Substitutions in a minibinder against an HTH hxlR-type domain-containing protein

The target is an HTH hxlR-type domain-containing protein from Bacillales: MRPKLKHTYQIPSEATLDVLGGKWKTLILCQLYYGPKRTSELKKQMPDISQKILTQQLRELEEDGIVIRTVYSQVPPKVEYELSELGESLKPIMDLMCEWGERYLRGEIPGK

The starting binder has 73 residues: SFEVLEVLKKNFPQYEPQLRMQMAMPGLFPAESLLRQAKVTLEDISKEDSPKAREAAEALRKLIAEVEAQIAQ

All structures and binding outcomes here are computed predictions, and none has been measured.

Are histidine in place of the binder's Phe2 and aspartate in place of its Pro13 gain-of-affinity substitutions? No, predicted affinity falls sharply. Phe2 in helix 1 lay against target Glu102, and Pro13 in helix 2 against target Tyr34. Polar replacements may weaken this packing, but the variant cannot be placed reliably. The starting binder remains the working design.

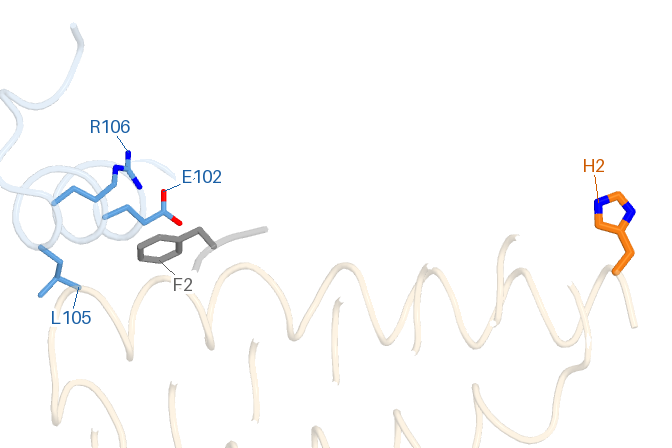
Histidine in place of Phe2, overlaid on the earlier pose near target Glu102, with the old side chain gray, the new orange and target residues blue. Here and below, any dashes link polar atoms that lie close in one sampled model; the discussion ignores those that don't recur across predictions.

Should serine in place of Pro17 with phenylalanine in place of Arg20 be considered a gain-of-binding variant? No, it loses much of its predicted binding and is dropped. In helix 2, Pro17 touched target Cys30, Tyr33 and Tyr34, while Arg20 formed salt bridges with target Asp95 and Glu102. Serine offers less nonpolar surface and phenylalanine has no charge, so either could be responsible.

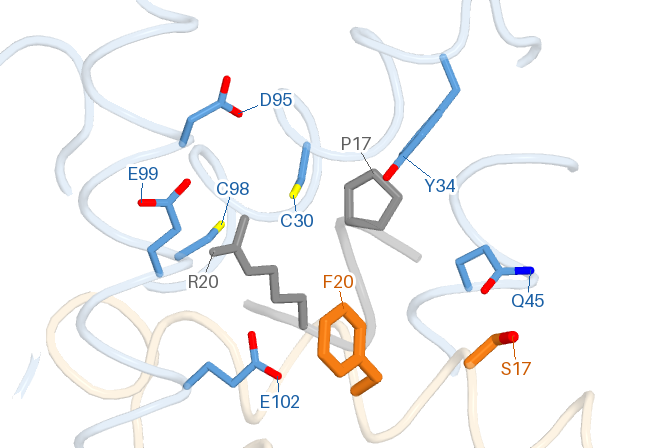
Serine in place of Pro17 and phenylalanine in place of Arg20, near target Cys30, Asp95 and Glu102.

Is complex formation favoured or disfavoured by glutamate in place of both Ala24 and Asp44? Strongly disfavoured in the prediction, so neither stays. Ala24 in helix 2 sat against target Cys98, and Asp44 in helix 3 hydrogen-bonded to target Gln45. A long, charged side chain may fit poorly where alanine's methyl group lay.

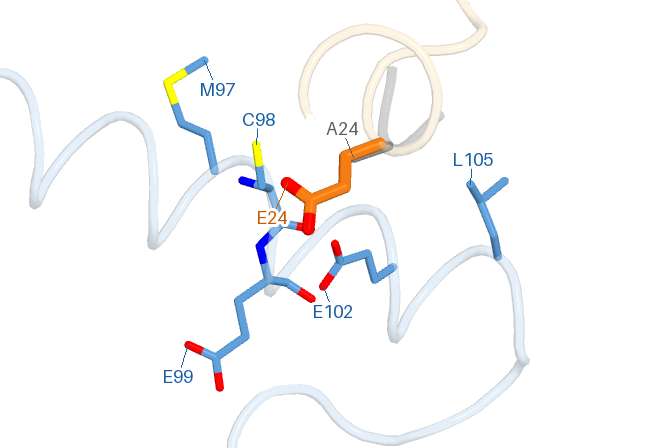
Glutamate in place of Ala24, overlaid near target Cys98 and Glu102.

Does affinity rise with lysine in place of Phe2, tyrosine in place of Pro17 and asparagine in place of Asp44? No, computed affinity drops steeply, and the working design stands. Tyrosine might crowd the target's Cys30, Tyr33 and Tyr34, where compact proline fitted, though its effect cannot be separated from the others.

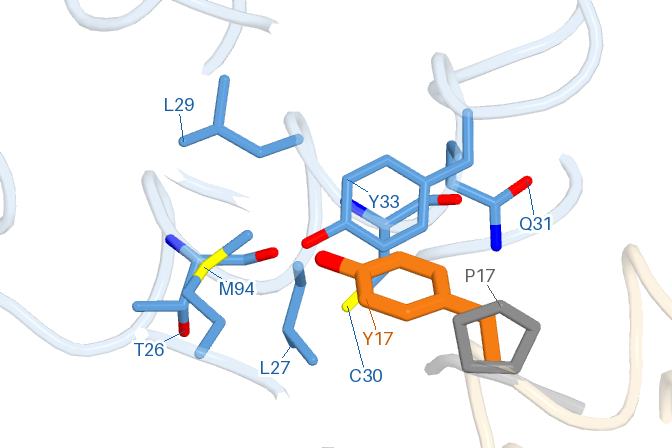
Tyrosine in place of Pro17, overlaid near target Cys30 and Tyr33.

Should phenylalanine in place of Met21 with isoleucine in place of Thr41 count as a gain-of-binding variant? Yes, it gains predicted binding and becomes the working design. In helix 2, Phe21 keeps methionine's contacts with target Thr26, Cys30, Met94 and Cys98, though not Leu27. A rigid ring may fill this largely nonpolar patch better. Ile41 in helix 3 grazes target Gln45, whereas threonine had no lasting contact, so it may contribute too.

Elsewhere, binder Tyr15 and Val40 gain contacts with target Gln45 and Lys44, respectively. Binder Gln14 leaves target Tyr34, and binder Arg20 loses its salt bridge to target Asp95.

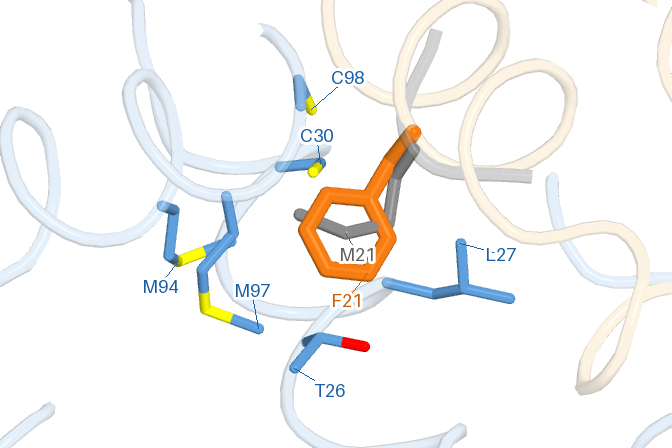
Phenylalanine in place of Met21, among target Thr26, Cys30, Met94 and Cys98.

Is the complex favoured or disfavoured by asparagine in place of Ala24 and leucine in place of Phe29? Heavily disfavoured, as modelled, and both are discarded. Phe29, in the loop after helix 2, rested on target Lys23 and Leu27. Leucine may cover them less well, while asparagine may be too large or polar beside target Cys98.

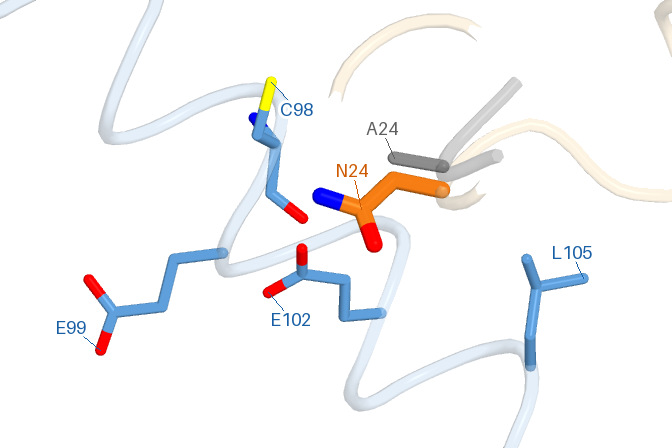
Asparagine in place of Ala24, overlaid near target Cys98 and Glu102.

Are serine in place of Ala24, tyrosine in place of Val40 and isoleucine in place of Glu66 gain-of-affinity substitutions? No, predicted affinity is far lower, and none is kept. Val40 in helix 3 met target Lys44, Gln45 and Pro47, where tyrosine may be too bulky. Serine adds polarity beside target Cys98, while Glu66 in helix 4 had no stable target contact.

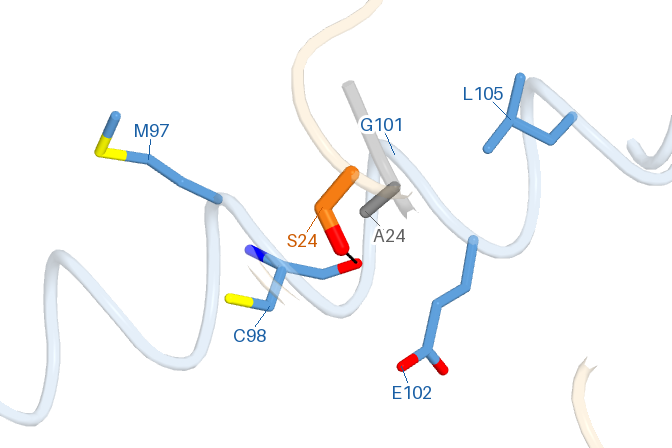
Serine in place of Ala24, near target Cys98 and Gly101.

Is binding gained with isoleucine in place of Pro17, glycine in place of Ala24 and proline in place of Val40? No, this round brings a large predicted loss and is set aside. Glycine removes the methyl group that touched target Cys98. Both glycine and proline can also destabilize helices, so the binder's fold may suffer.

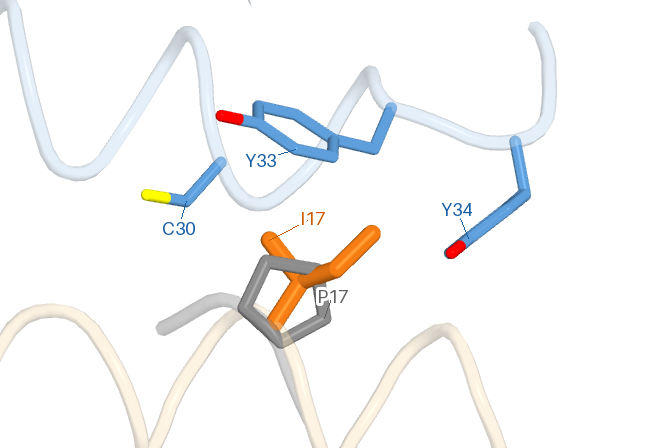
Isoleucine in place of Pro17, overlaid near target Cys30, Tyr33 and Tyr34.

Is complex formation favoured or disfavoured by tryptophan in place of Pro17, lysine in place of Arg20 and methionine in place of Leu28? Strongly disfavoured in the model, leaving the working design unchanged. Tryptophan may overfill proline's site, and lysine, though still positive, may not reach target Glu102 as arginine did. Leu28's loop contact with target Lys23 could also be disturbed.

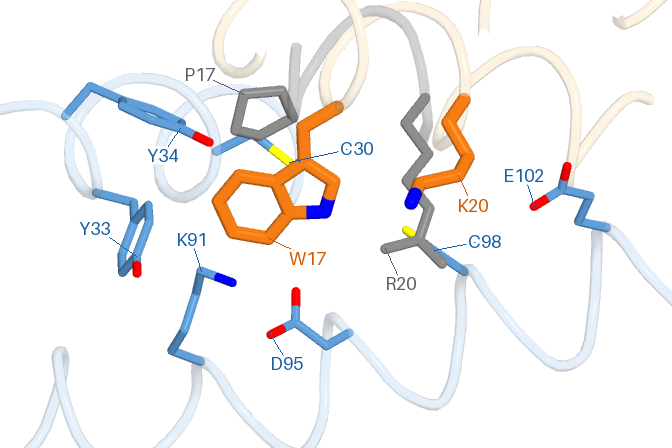
Tryptophan in place of Pro17 and lysine in place of Arg20, near target Tyr33 and Glu102.

Do tryptophan in place of Leu28 and tyrosine in place of Phe29 raise affinity? No, expected affinity falls greatly, and the pair is dropped. Both original loop residues leaned on target Lys23, with Phe29 also reaching target Leu27. The larger pair might crowd this spot, but without a dependable model of the complex the cause is unclear.

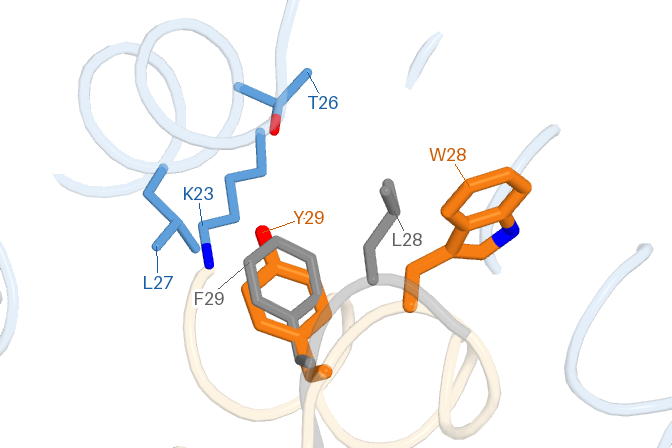
Tryptophan in place of Leu28 and tyrosine in place of Phe29, overlaid near target Lys23 and Leu27.

Should asparagine in place of Gln37 with arginine in place of Lys39 be considered a gain-of-binding variant? No, predicted binding is much weaker, so neither carries forward. In helix 3, Gln37 hydrogen-bonded to the backbone and side chain of target Gln45, while Lys39 had no regular target partner. Asparagine, one carbon shorter, may fail to span the gap.

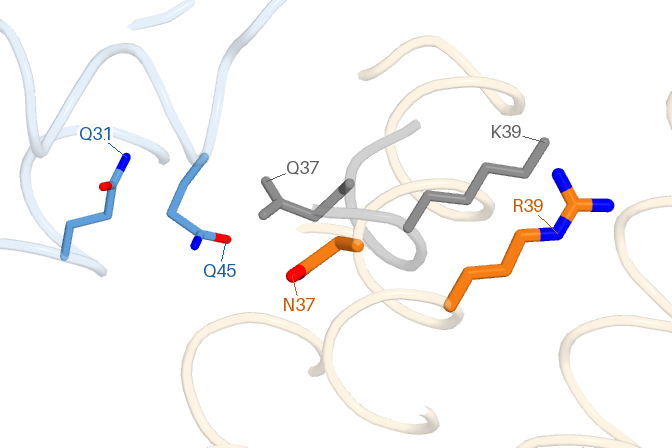
Asparagine in place of Gln37 and arginine in place of Lys39, with target Gln31 and Gln45.

Is the complex favoured or disfavoured by tryptophan in place of both Ala24 and Phe29, plus tyrosine in place of Pro26? Greatly disfavoured, by prediction, and all are discarded. Ala24 touched target Cys98, Pro26 target Leu105, and Phe29 target Lys23 and Leu27. Enlarging all three plausibly holds the surfaces apart.

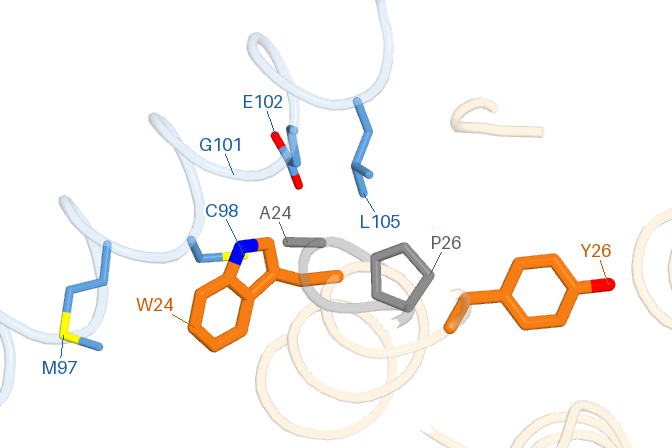
Tryptophan in place of Ala24 and tyrosine in place of Pro26, near target Cys98 and Leu105.

Are phenylalanine in place of Pro13, leucine in place of Phe21 and methionine in place of Gln37 gain-of-affinity substitutions? No, computed affinity is far lower, and the working design stands. Leucine may underfill the patch around target Cys30 and Cys98, and methionine cannot reproduce glutamine's hydrogen bonds to target Gln45. Phenylalanine could also upset the fit against target Tyr34.

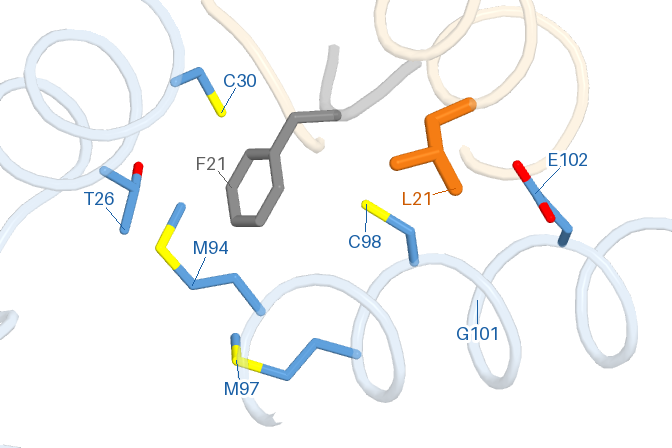
Leucine in place of Phe21, overlaid near target Cys30, Met94 and Cys98.

Is binding gained with methionine in place of Gln22, arginine in place of Ala31 and leucine in place of Val67? Yes, predicted binding improves, and all three join the working design. Met22 in helix 2 touches target Leu27, as glutamine did, and may suit that nonpolar neighbour better. Binder Phe21 also gains a contact with target Met97. Positions 31 and 67, in helices 3 and 4, have no lasting target contact before or after, so contacts cannot explain any part they play.

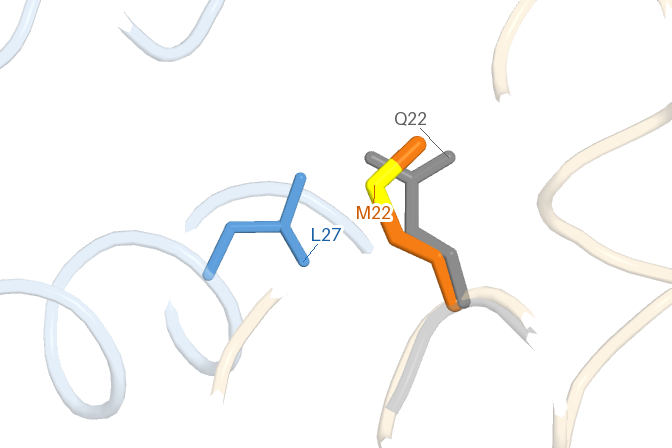
Methionine in place of Gln22, beside target Leu27.

Is complex formation favoured or disfavoured by phenylalanine in place of Met25 and tyrosine in place of Phe29? Favoured in the prediction, and both loop substitutions are kept. Phe25 takes over methionine's contact with target Met97. Tyr29 preserves the packing against target Lys23 and Leu27 and adds hydrogen bonds to target Thr26 and the Lys23 backbone.

Its hydroxyl group plausibly helps, though this round does not isolate it. The same tyrosine fared badly alongside tryptophan in place of Leu28, which suggests that the tryptophan or the earlier sequence context was the obstacle.

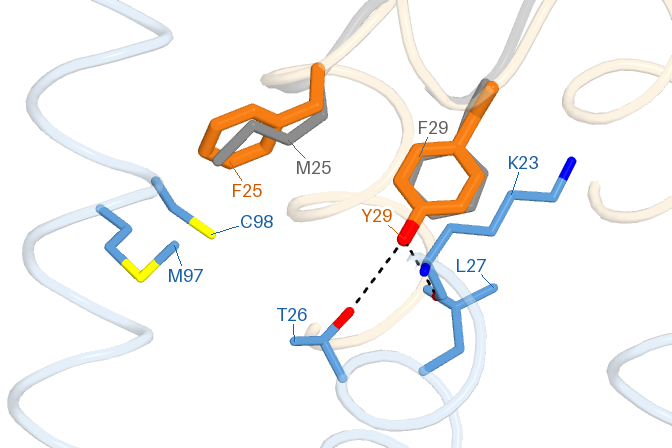
Phenylalanine in place of Met25 and tyrosine in place of Phe29, near target Lys23, Thr26 and Met97.

Do isoleucine in place of Tyr29 and glutamate in place of Asp44 raise affinity? No, modelled affinity drops sharply, and neither stays. Ile29 still touches target Lys23 but loses tyrosine's hydrogen bonds and its contact with target Leu27. Glu44 retains aspartate's salt bridge to target Lys44 but not its hydrogen bond to target Gln45. Binder Phe21 also parts from target Met97, and any of these losses could matter.

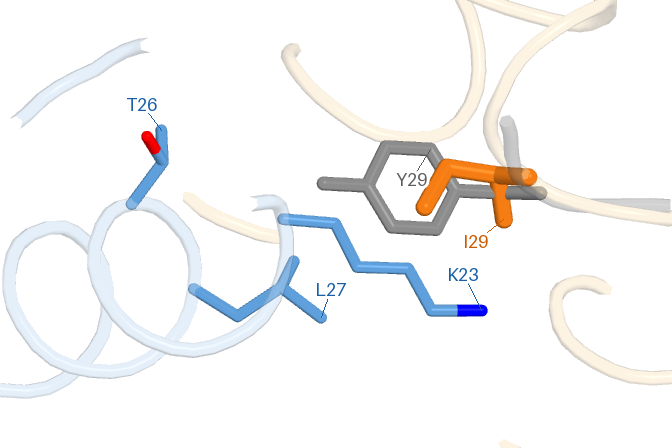
Isoleucine in place of Tyr29, near target Lys23, Thr26 and Leu27.

Should asparagine in place of Leu5, alanine in place of Pro13 and glutamate in place of Pro17 count as a gain-of-binding variant? No, it loses predicted binding by a wide margin and is dropped. Leu5 in helix 1 only brushed target Glu102. The likelier cost is removing both prolines from target Tyr34 while bringing a charge beside target Cys30 and Tyr33.

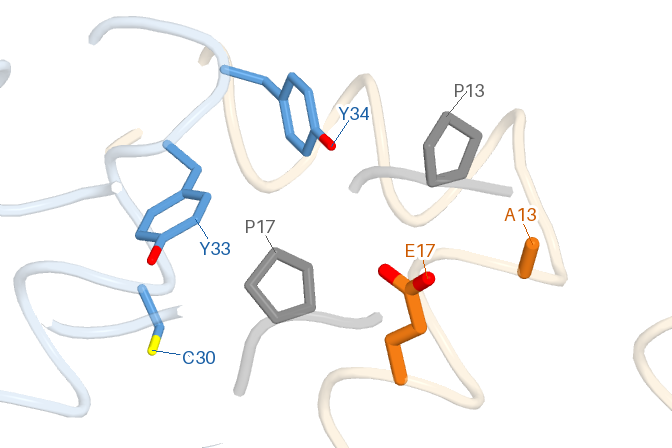
Alanine in place of Pro13 and glutamate in place of Pro17, overlaid near target Cys30, Tyr33 and Tyr34.

The best design, predicted to bind far better than the start, carries Phe21, Met22, Phe25, Tyr29, Arg31, Ile41 and Leu67: SFEVLEVLKKNFPQYEPQLRFMMAFPGLYPRESLLRQAKVILEDISKEDSPKAREAAEALRKLIAELEAQIAQ

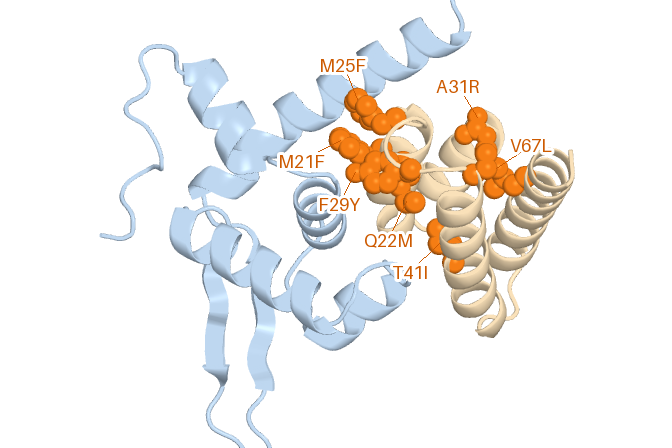
The final complex, with the target pale blue, the binder pale orange and changed side chains as orange spheres.

Against this target, the predictions favour a nonpolar face on the binder's helix 2 and the following loop. Aromatic Phe21 covers target Thr26, Cys30, Met97 and Cys98, while Met22, Phe25 and Pro26 meet target Leu27, Met97 and Leu105, respectively. Position 29 suits a ring that can also hydrogen-bond, as tyrosine does with target Lys23 and Thr26. Compact side chains complete the face, with Pro13 and Pro17 against target Tyr34 and Ala24 against target Cys98.

Around it, the predictions favour polar partners of matching charge and reach: binder Arg20 for target Glu102, Ser33 and Arg36 for target Asp48, Gln37 for target Gln45, and Asp44 for target Lys44 and Gln45. Every round combined substitutions, so single-position rules remain inferences. With that caution, the predictions argue against replacing the binder's Pro13, Pro17, Arg20, Ala24 or Asp44, shortening its Gln37, or giving up its aromatic rings at positions 21 and 29.